# Designing an antibody Fv against a Eubacteriales transcriptional regulatory protein

The target is the C-terminal region of a transcriptional regulatory protein from Eubacteriales.

Target sequence: MAILRRVYSPPRQAQLPVFRLGKRVIDLEGSLVRHESAEYPLTAKEHALLLKLYENRNRIVTSDALCQAAWNDDYYGYENTLMVHIRRIREKIEDDPSSPEYLLTVRGLGYKLIVRE

Starting Fv, numbered sequentially along each chain: VH: QVQLQQSGPGLVKPSQTLSLTCGISGDSVSNSNNEWNWLRQSPSRGLEWLGRTYYKGSWNNDYAVSMKSRITINPDTSRNQFSLQLNSVTPEDTAVYYCARLYGSPQPSEGGERVVWGRGTLVTVSS VL: QSVLTQPPSASGTPGQRVTISCSGSSSNIEDYNVNWYQQVPGKPPKLLIYYDIRRASGVSDRFSGSKSGTSASLAISGLQSEDEADYYCEAGDDILEAEVFGGGTKLTVL

Computed backbone of the complex, before any changes:
């Protein structure tokens, strides 16, 4: 009936994920990392990469898939660029970026984001 | 905490190689949380980043595309320093050269600054 | 000419608020966090702001950073005579494969 349609707002679109990596909260809705009382903004590329990795959490995401998500292009020509952005993400999410615990390199294939429950 | 001591000649002739050294105290050049940078500053071009070296599983270098054909940055773990070599200099390479350490964590846990600069070295390229 | 554009000069009187803009592109400011540096003549640059908005250790809360799209801004409130200096923005750039600095803004305190 027409009356029922007037009672309810349309469903909201799905919210972007908010998840924990150890003591850090990765807030893709707000595009930031929270750690203790501090907030660290994510860049547009860090956001796109983390979203793709989180959607496939605990599984390998190929370098091609990451480049498609962030640059709408294949991996060829982005080798250094992808590595630099991954390094900047690790600075924000890892306790020790030189010995990552959550964002792991899988040599020859890509990267994997480890999300524990 | 971390301090940087620059050394090297202040006068270099055209077509020669500019060589500078940056000594490090208060941390190790091989500490993977650090990126070791060279920059320069001149009135005509302002501040320019030249490149960096860092250790992440192995030694890595990033060089500005404009500099790649002439530049080498090397760590020296035994002397705890890193160096700049710039080949085939011209008078347009005259500048104050800086080394700088970037700490790669958002929270410098040792109470240090995220970026530490050397004092600068004026290098004049002239015959 | 830098790919990061700053006004060459800015001025204000003590106590005023001054902003310094930094205009870039999707290959730099949008994809990389922005740093801001203060440089007093004869000295190396000093980090004021990193990660777009965070103050470096020991930097007064009169300094604040912000970013929107491809533009960043440094604000200095309660302007003081010691704020007279050159100010630079800095970001990475995917195309140049380099860190890039703005051309600098000379701030004069009147």
């Amino acid at each position: 009936m027409a009356i029922l349609r007037r009672v309810y707002s349309p469903p909201r679109q799905a919210q972007l994920p908010v998840f924990r990596l150890g003591k850090r909260v990765i807030d893709l809705e707000g595009s930031l990392v929270r750690h203790e009382s501090a907030e660290y903004p994510l860049t547009a590329k860090e956001h796109a990469l983390l979203l793709k990795l989180y959607e496939n959490r605990n599984r390998i995401v190929t370098s091609d898939a990451l480049c498609q998500a962030a640059w709408n292009d294949d991996y060829y020509g982005y080798e250094n660029t992808l590595m630099v952005h991954i390094r900047r993400i690790r600075e924000k999410i890892e306790d020790d970026p030189s010995s990552p615990e959550y964002l792991l390199t899988v040599r020859g294939l890509g990267y994997k984001l480890i999300v524990r429950e | 905490q971390v301090q940087l001591q620059q050394s090297g000649p202040g006068l270099v002739k055209p077509s020669q190689t500019l060589s500078l050294t940056c000594g490090i105290s208060g941390d190790s050049v091989s500490n993977s949380n650090n990126e070791w940078n060279w920059l320069r500053q001149s009135p005509s071009r302002g501040l320019e980043w030249l490149g960096r070296t860092y250790y992440k599983g192995s030694w890595n270098n990033d060089y500005a595309v404009s500099m790649k054909s002439r530049i080498t940055i090397n760590p020296d773990t035994s002397r705890n320093q890193f160096s700049l070599q710039l080949n085939s200099v011209t008078p347009e390479d005259t500048a104050v050269y800086y080394c700088a350490r970037l700490y790669g964590s958002p929270q410098p846990s040792e109470g240090g600054e995220r970026v530490v600069w050397g004092r600068g070295t004026l290098v004049t390229v002239s015959s | 000419q830098s790919v990061l554009t700053q006004p060459p000069s800015a001025s204000g009187t003590p106590g005023q608020r001054v902003t310094i803009s930094c205009s870039g592109s999707s290959s730099n400011i949008e994809d990389y966090n922005v740093n801001w540096y203060q440089q007093v003549p004869g000295k190396p640059p000093k980090l004021l702001i990193y990660y777009d908005i965070r103050r470096a250790s020991g930097v007064s809360d009169r300094f604040s950073g912000s970013k929107s799209g491809t533009s960043a801004s440094l604000a200095i409130s309660g302007l003081q005579s010691e704020d007279e200096a050159d100010y630079y923005c800095e970001a990475g750039d995917d195309i140049l494969e380099a860190e890039v600095f703005g051309g600098g803004t000379k701030l004069t305190v009147l």

All structures and binding effects here are computed predictions, not measurements.

## 1. What happens with heavy-chain K56W/Q107S and light-chain N33E/D52W?

Computed binding goes down sharply, so the starting design remains the current lead. In CDR-H2, Trp56 extends the old lysine's contact with target Ser98 to Arg87, Glu91 and Pro97. In CDR-H3, however, the short Ser107 gives up glutamine's hydrogen bond to target Tyr40 and its contact with His35.

Light-chain Glu33 turns a hydrogen bond with target Lys92 into a salt bridge, but sits near the like-charged Glu46. Light-chain Trp52 settles against target Pro41 and Thr43, while its neighbor Ile53 loses Pro41. The added bulk may displace useful contacts, though no edit can be singled out.

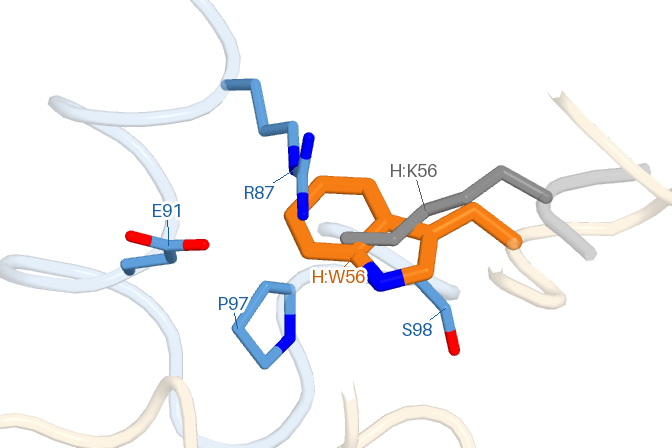
Heavy-chain K56W beside target Arg87, Glu91, Pro97 and Ser98, with the old side chain gray, the new one orange and target residues blue. In every panel, a dashed line is a polar contact in that particular model; the text counts only contacts that most of the models share.

## 2. How does heavy-chain K56F/P106V fare?

The pair is predicted to strengthen binding and becomes the current lead. Phe56 keeps the contact with target Ser98 and adds Pro100, a plausible partner for an aromatic ring. Val106 in CDR-H3 still rests against target Tyr40 but lacks proline's contact with Glu91.

Around target Arg87, heavy-chain Glu35 gains packing, and both a repulsion from Arg52 and a salt bridge from Asp62 disappear. Better nonpolar packing may explain the gain, but the edits share the credit.

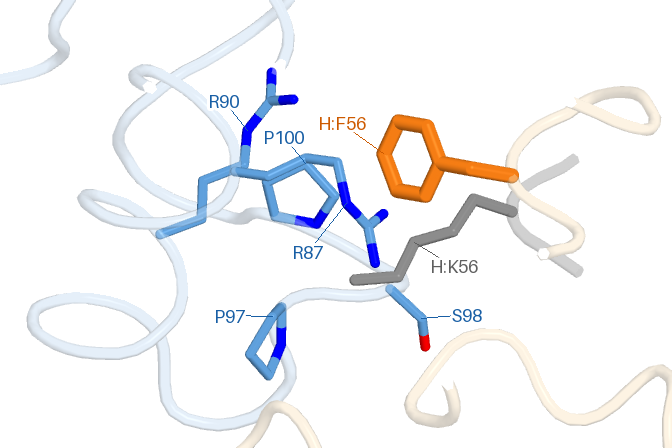
Heavy-chain K56F with target Arg87, Arg90, Pro97, Ser98 and Pro100.

## 3. What does heavy-chain N60H/L102Y do?

It brings a large predicted loss and is not kept. Asn60 in CDR-H2 only grazes target Met83, and Leu102 in CDR-H3 has no stable partner. Neither replacement finds a lasting contact. Instead the Fv shifts on the target, and the heavy chain loses Asn33's hydrogen bond to target Asp96, along with packing against Arg87 and Pro100. The rings seem not to be accommodated in this setting.

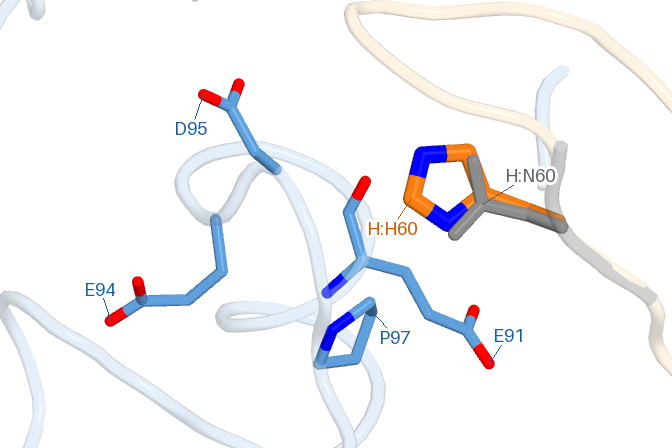
Heavy-chain N60H near target Glu91, Glu94, Asp95 and Pro97, with the old binder overlaid on the new pose.

## 4. What follows from heavy-chain Y54R with light-chain D31Y?

This variant badly underperforms in silico, with no reliable binding arrangement. In the current lead, heavy-chain Tyr54 lies against target Arg87, so an arginine there would bring two positive charges together. Light-chain Asp31 in CDR-L1 forms a salt bridge with target Lys45, which a bulky, neutral tyrosine cannot make. Either edit could be responsible.

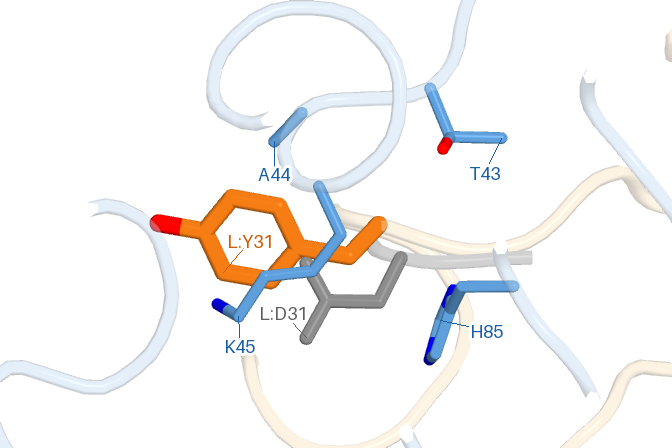
Light-chain D31Y overlaid on the earlier pose, with target Thr43, Ala44, Lys45 and His85.

## 5. Where does heavy-chain F56L/N60I/G104A with light-chain D52S lead?

Predicted binding falls steeply. On the heavy chain, Leu56 trades target Pro100 for Arg87, Ile60 packs against Met83, and Ala104 presses on Glu91, which glycine only brushes. Light-chain Ser52 lets go of target Pro41.

Although heavy-chain Val106 gains a backbone hydrogen bond to target Glu91, Arg114 loses its salt bridge to that residue, and heavy-chain Asn33 loses its bond to Asp96. These polar losses may outweigh the new packing.

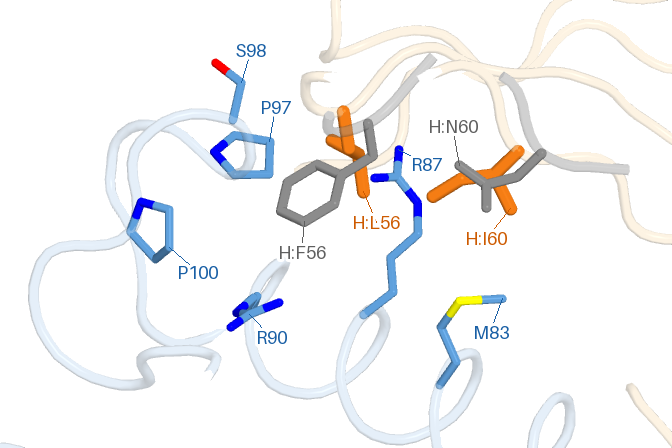
Heavy-chain F56L/N60I with target Met83, Arg87, Arg90, Pro97, Ser98 and Pro100.

## 6. What is the effect of heavy-chain R114H with light-chain D52V?

The combination is expected to hurt considerably, and no dependable complex emerges. Heavy-chain Arg114 in CDR-H3 pairs with target Glu91, and histidine, shorter and mostly neutral, is unlikely to preserve that salt bridge. Light-chain Val52 also puts a branched nonpolar group where aspartate touches target Pro41. Their effects cannot be separated.

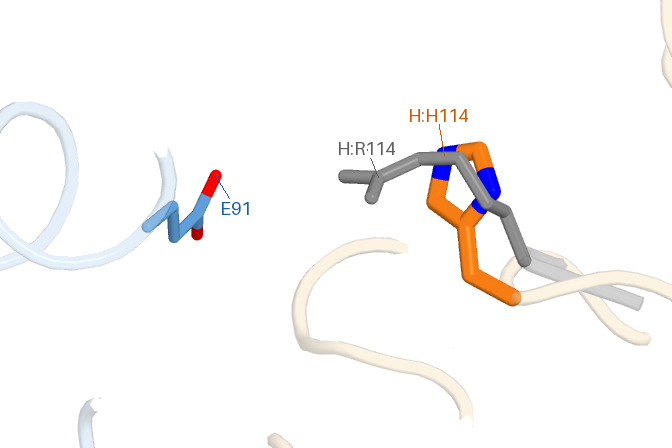
Heavy-chain R114H overlaid on the earlier pose, with target Glu91.

## 7. How about heavy-chain Y54F/F56K/G104A with light-chain Y51K?

The result is a large predicted loss, with the binding arrangement left uncertain. Light-chain Tyr51 in CDR-L2 lies against target Tyr40 and Lys92 and hydrogen-bonds to Glu91. Lysine removes that ring and brings positive charge near Lys92. The heavy-chain edits strip a hydroxyl beside target Arg87, remove the ring that reaches Pro100, and add a methyl near Glu91. Several of these could contribute.

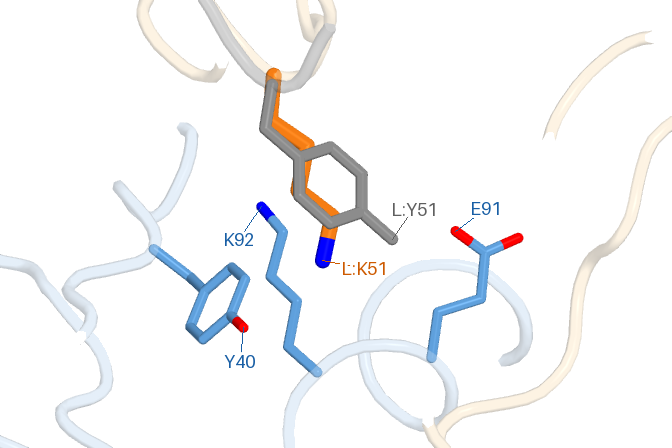
Light-chain Y51K overlaid on the earlier pose, with target Tyr40, Glu91 and Lys92.

## 8. What comes of heavy-chain S105M with light-chain Y51E?

Computed binding again drops far, and the Fv has no trustworthy placement. Light-chain Glu51 could in principle pair with target Lys92, but it would also approach Glu91. With both charges faring poorly here, the tyrosine ring may be what matters. Heavy-chain Met105 clouds that inference, since it is much longer than the serine touching target Pro97.

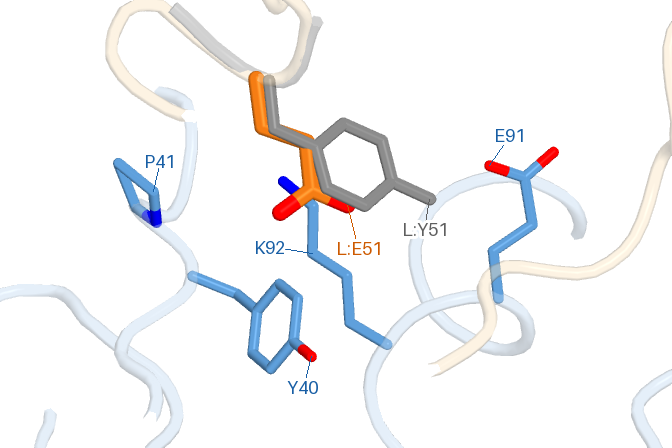
Light-chain Y51E overlaid on the earlier pose, with target Tyr40, Pro41, Glu91 and Lys92.

## 9. What do heavy-chain F56R/G104L and light-chain D31Q/D94G do together?

They are predicted to weaken binding greatly, leaving no convincing complex. Light-chain Gly94 in CDR-L3 cannot replace aspartate's hydrogen bonds to target Trp71 and His85, and Gln31 lacks the charge that pairs with Lys45. On the heavy chain, Arg56 replaces the ring against target Pro100, and Leu104 may crowd Glu91 and Pro97. The blame cannot be apportioned.

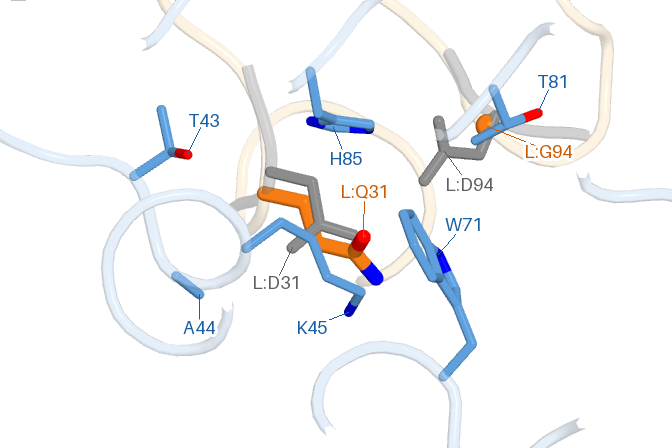
Light-chain D31Q/D94G overlaid on the earlier pose, with target Thr43, Ala44, Lys45, Trp71, Thr81 and His85.

## 10. How does heavy-chain G104P/Q107K compare?

It underperforms the current lead in silico. Lys107 swaps glutamine's glancing contacts for a hydrogen bond to the backbone of target Asp95, while Pro104, like glycine, only skims Glu91. Heavy-chain Tyr103 gains packing on target Arg88, but Glu35, Phe56 and Ser105 lose theirs on target Arg87, Pro100 and Pro97, respectively. Proline may restrict a loop shape that glycine allows.

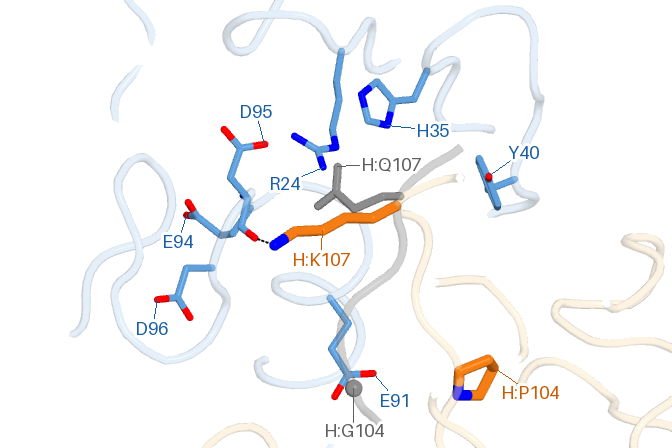
Heavy-chain G104P/Q107K with target Arg24, His35, Tyr40, Glu91, Glu94, Asp95 and Asp96.

## 11. What happens with heavy-chain E35W/L102W?

Computed binding goes down markedly, and no arrangement is predicted with confidence. Glu35 in CDR-H1 forms salt bridges with target Arg87 and Arg88, despite lying near the acidic Glu91. Tryptophan erases that charge pairing, a likely cost. Trp102 adds further bulk where leucine has no steady target partner.

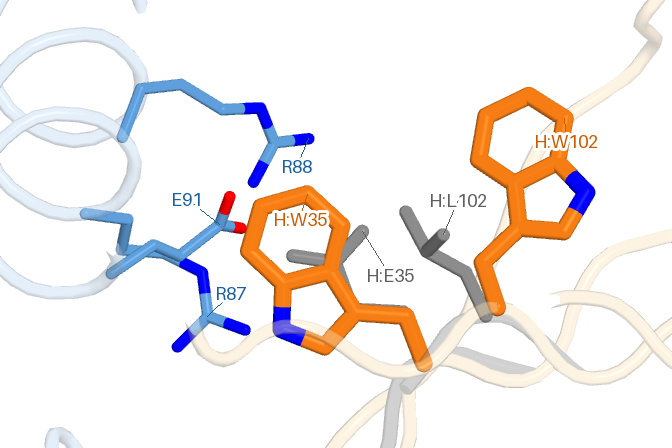
Heavy-chain E35W/L102W overlaid on the earlier pose, with target Arg87, Arg88 and Glu91.

## 12. What about heavy-chain N60H/L102Y with light-chain D31N/R54L?

This variant outperforms the current lead in silico and replaces it, carrying all four edits forward. Heavy-chain His60 now packs against target Met83. Heavy-chain Tyr102 lies against Arg88 and Glu91 and donates a hydrogen bond to the latter, using both its ring and its hydroxyl. Nearby, Val106 gains a backbone hydrogen bond to target Glu91 and packing on Lys92.

Light-chain Asn31 gives up the salt bridge to target Lys45 but keeps the packing there and the backbone hydrogen bond with Thr43. Light-chain Leu54 stays against target Tyr40, without arginine's bond to the Glu39 backbone.

The same heavy-chain pair does poorly in variant 3, so the light-chain edits change its outcome. Shedding those polar links may let the Fv settle where the rings fit, though the contacts do not establish this.

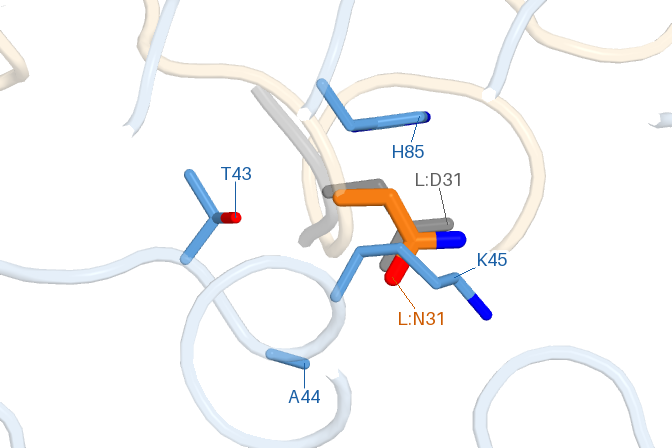
Light-chain D31N with target Thr43, Ala44, Lys45 and His85.

## 13. What is the effect of heavy-chain F56Q/V106I with light-chain Y32T/N33S?

Computed binding stays about level, and the current lead is retained. Heavy-chain Ile106 reproduces valine's contacts with target Tyr40, Glu91 and Lys92. Heavy-chain Gln56 exchanges ring packing for a hydrogen bond to the target's Ser98 backbone.

The smaller light-chain Thr32 and Ser33 lose hydrogen bonds to target His85 and Lys92, respectively, while light-chain Asp94 gains packing on His85. These positions appear tolerant, although gains and losses could be cancelling.

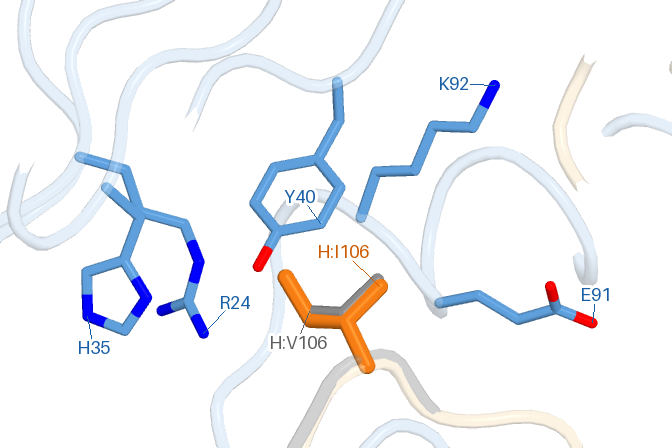
Heavy-chain V106I with target Arg24, His35, Tyr40, Glu91 and Lys92.

## 14. How does heavy-chain F56M/G104E fare?

A large predicted loss follows. Met56 keeps target Ser98 but trades Pro100 for Arg87 and Pro97. Glu104 makes a salt bridge with target Arg88 that glycine cannot, yet presses against the like-charged Glu91. Heavy-chain Ser32 and Asn33 also lose their hold on target Ser98 and Asp96. Repulsion and the loosened CDR-H1 may together outweigh the new bridge.

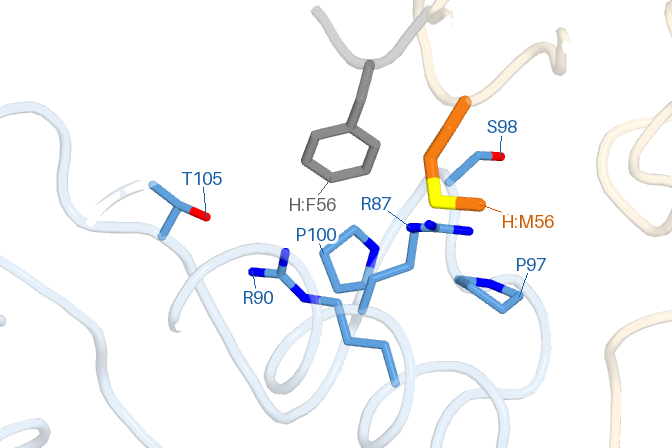
Heavy-chain F56M with target Arg87, Arg90, Pro97, Ser98, Pro100 and Thr105.

## 15. What comes of heavy-chain E35W/Y54V/Y102S with light-chain Y51R?

The set is expected to hurt severely and yields no reliable complex. The heavy-chain edits remove Glu35's salt bridges and the tyrosines that pack and hydrogen-bond along target Arg87, Arg88 and Glu91. Light-chain Arg51 replaces the ring between target Tyr40 and Lys92 with a positive charge. Losing so many central contacts probably explains the result.

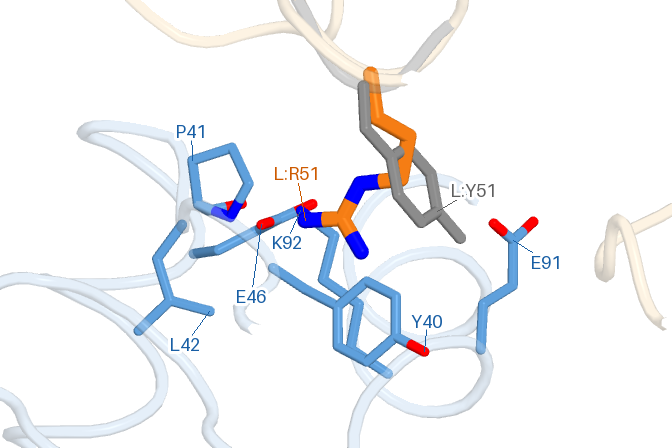
Light-chain Y51R overlaid on the earlier pose, with target Tyr40, Pro41, Leu42, Glu46, Glu91 and Lys92.

## What does this target want from a binder?

The best design is variant 12, which combines heavy-chain K56F/N60H/L102Y/P106V with light-chain D31N/R54L. It has a confidently modelled interface and far outperforms the start in silico.

Final sequences: VH: QVQLQQSGPGLVKPSQTLSLTCGISGDSVSNSNNEWNWLRQSPSRGLEWLGRTYYFGSWHNDYAVSMKSRITINPDTSRNQFSLQLNSVTPEDTAVYYCARYYGSVQPSEGGERVVWGRGTLVTVSS VL: QSVLTQPPSASGTPGQRVTISCSGSSSNIENYNVNWYQQVPGKPPKLLIYYDILRASGVSDRFSGSKSGTSASLAISGLQSEDEADYYCEAGDDILEAEVFGGGTKLTVL

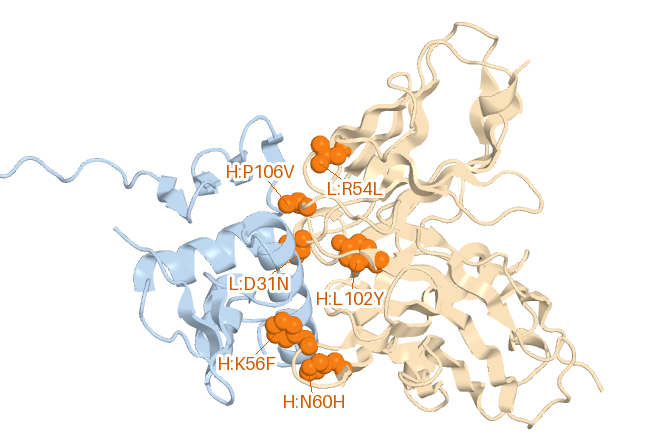
The final complex, with the target pale blue, the binder pale orange and side chains that differ from the start as orange spheres.

The predictions favor a binder centered on the target helix bearing Arg87, Arg88, Glu91 and Lys92. Acidic side chains at heavy-chain 35 and 62 and light-chain 99 meet the arginines, while heavy-chain Arg114 meets Glu91. Tyrosines at heavy-chain 54 and 102 and light-chain 51 supply both packing and hydrogen bonds.

Around this center, the predictions favor valine or isoleucine at heavy-chain 106 and leucine at light-chain 54 against target Tyr40. Heavy-chain 56 suits phenylalanine, or apparently glutamine, beside target Ser98, and His60 covers Met83. Hydrogen bonds from heavy-chain Asn33 to target Asp96, and from light-chain Asp94 to Trp71, Thr81 and His85, secure the edges. Light-chain 31 can be a neutral asparagine.

The predictions argue against replacing heavy-chain Gly104 or Tyr54, putting tryptophan at heavy-chain 35, or charging light-chain 51. Every variant with such an edit underperforms in silico, although each carries other edits too. They favor judging edits in combination, since a new contact can come at the cost of established ones.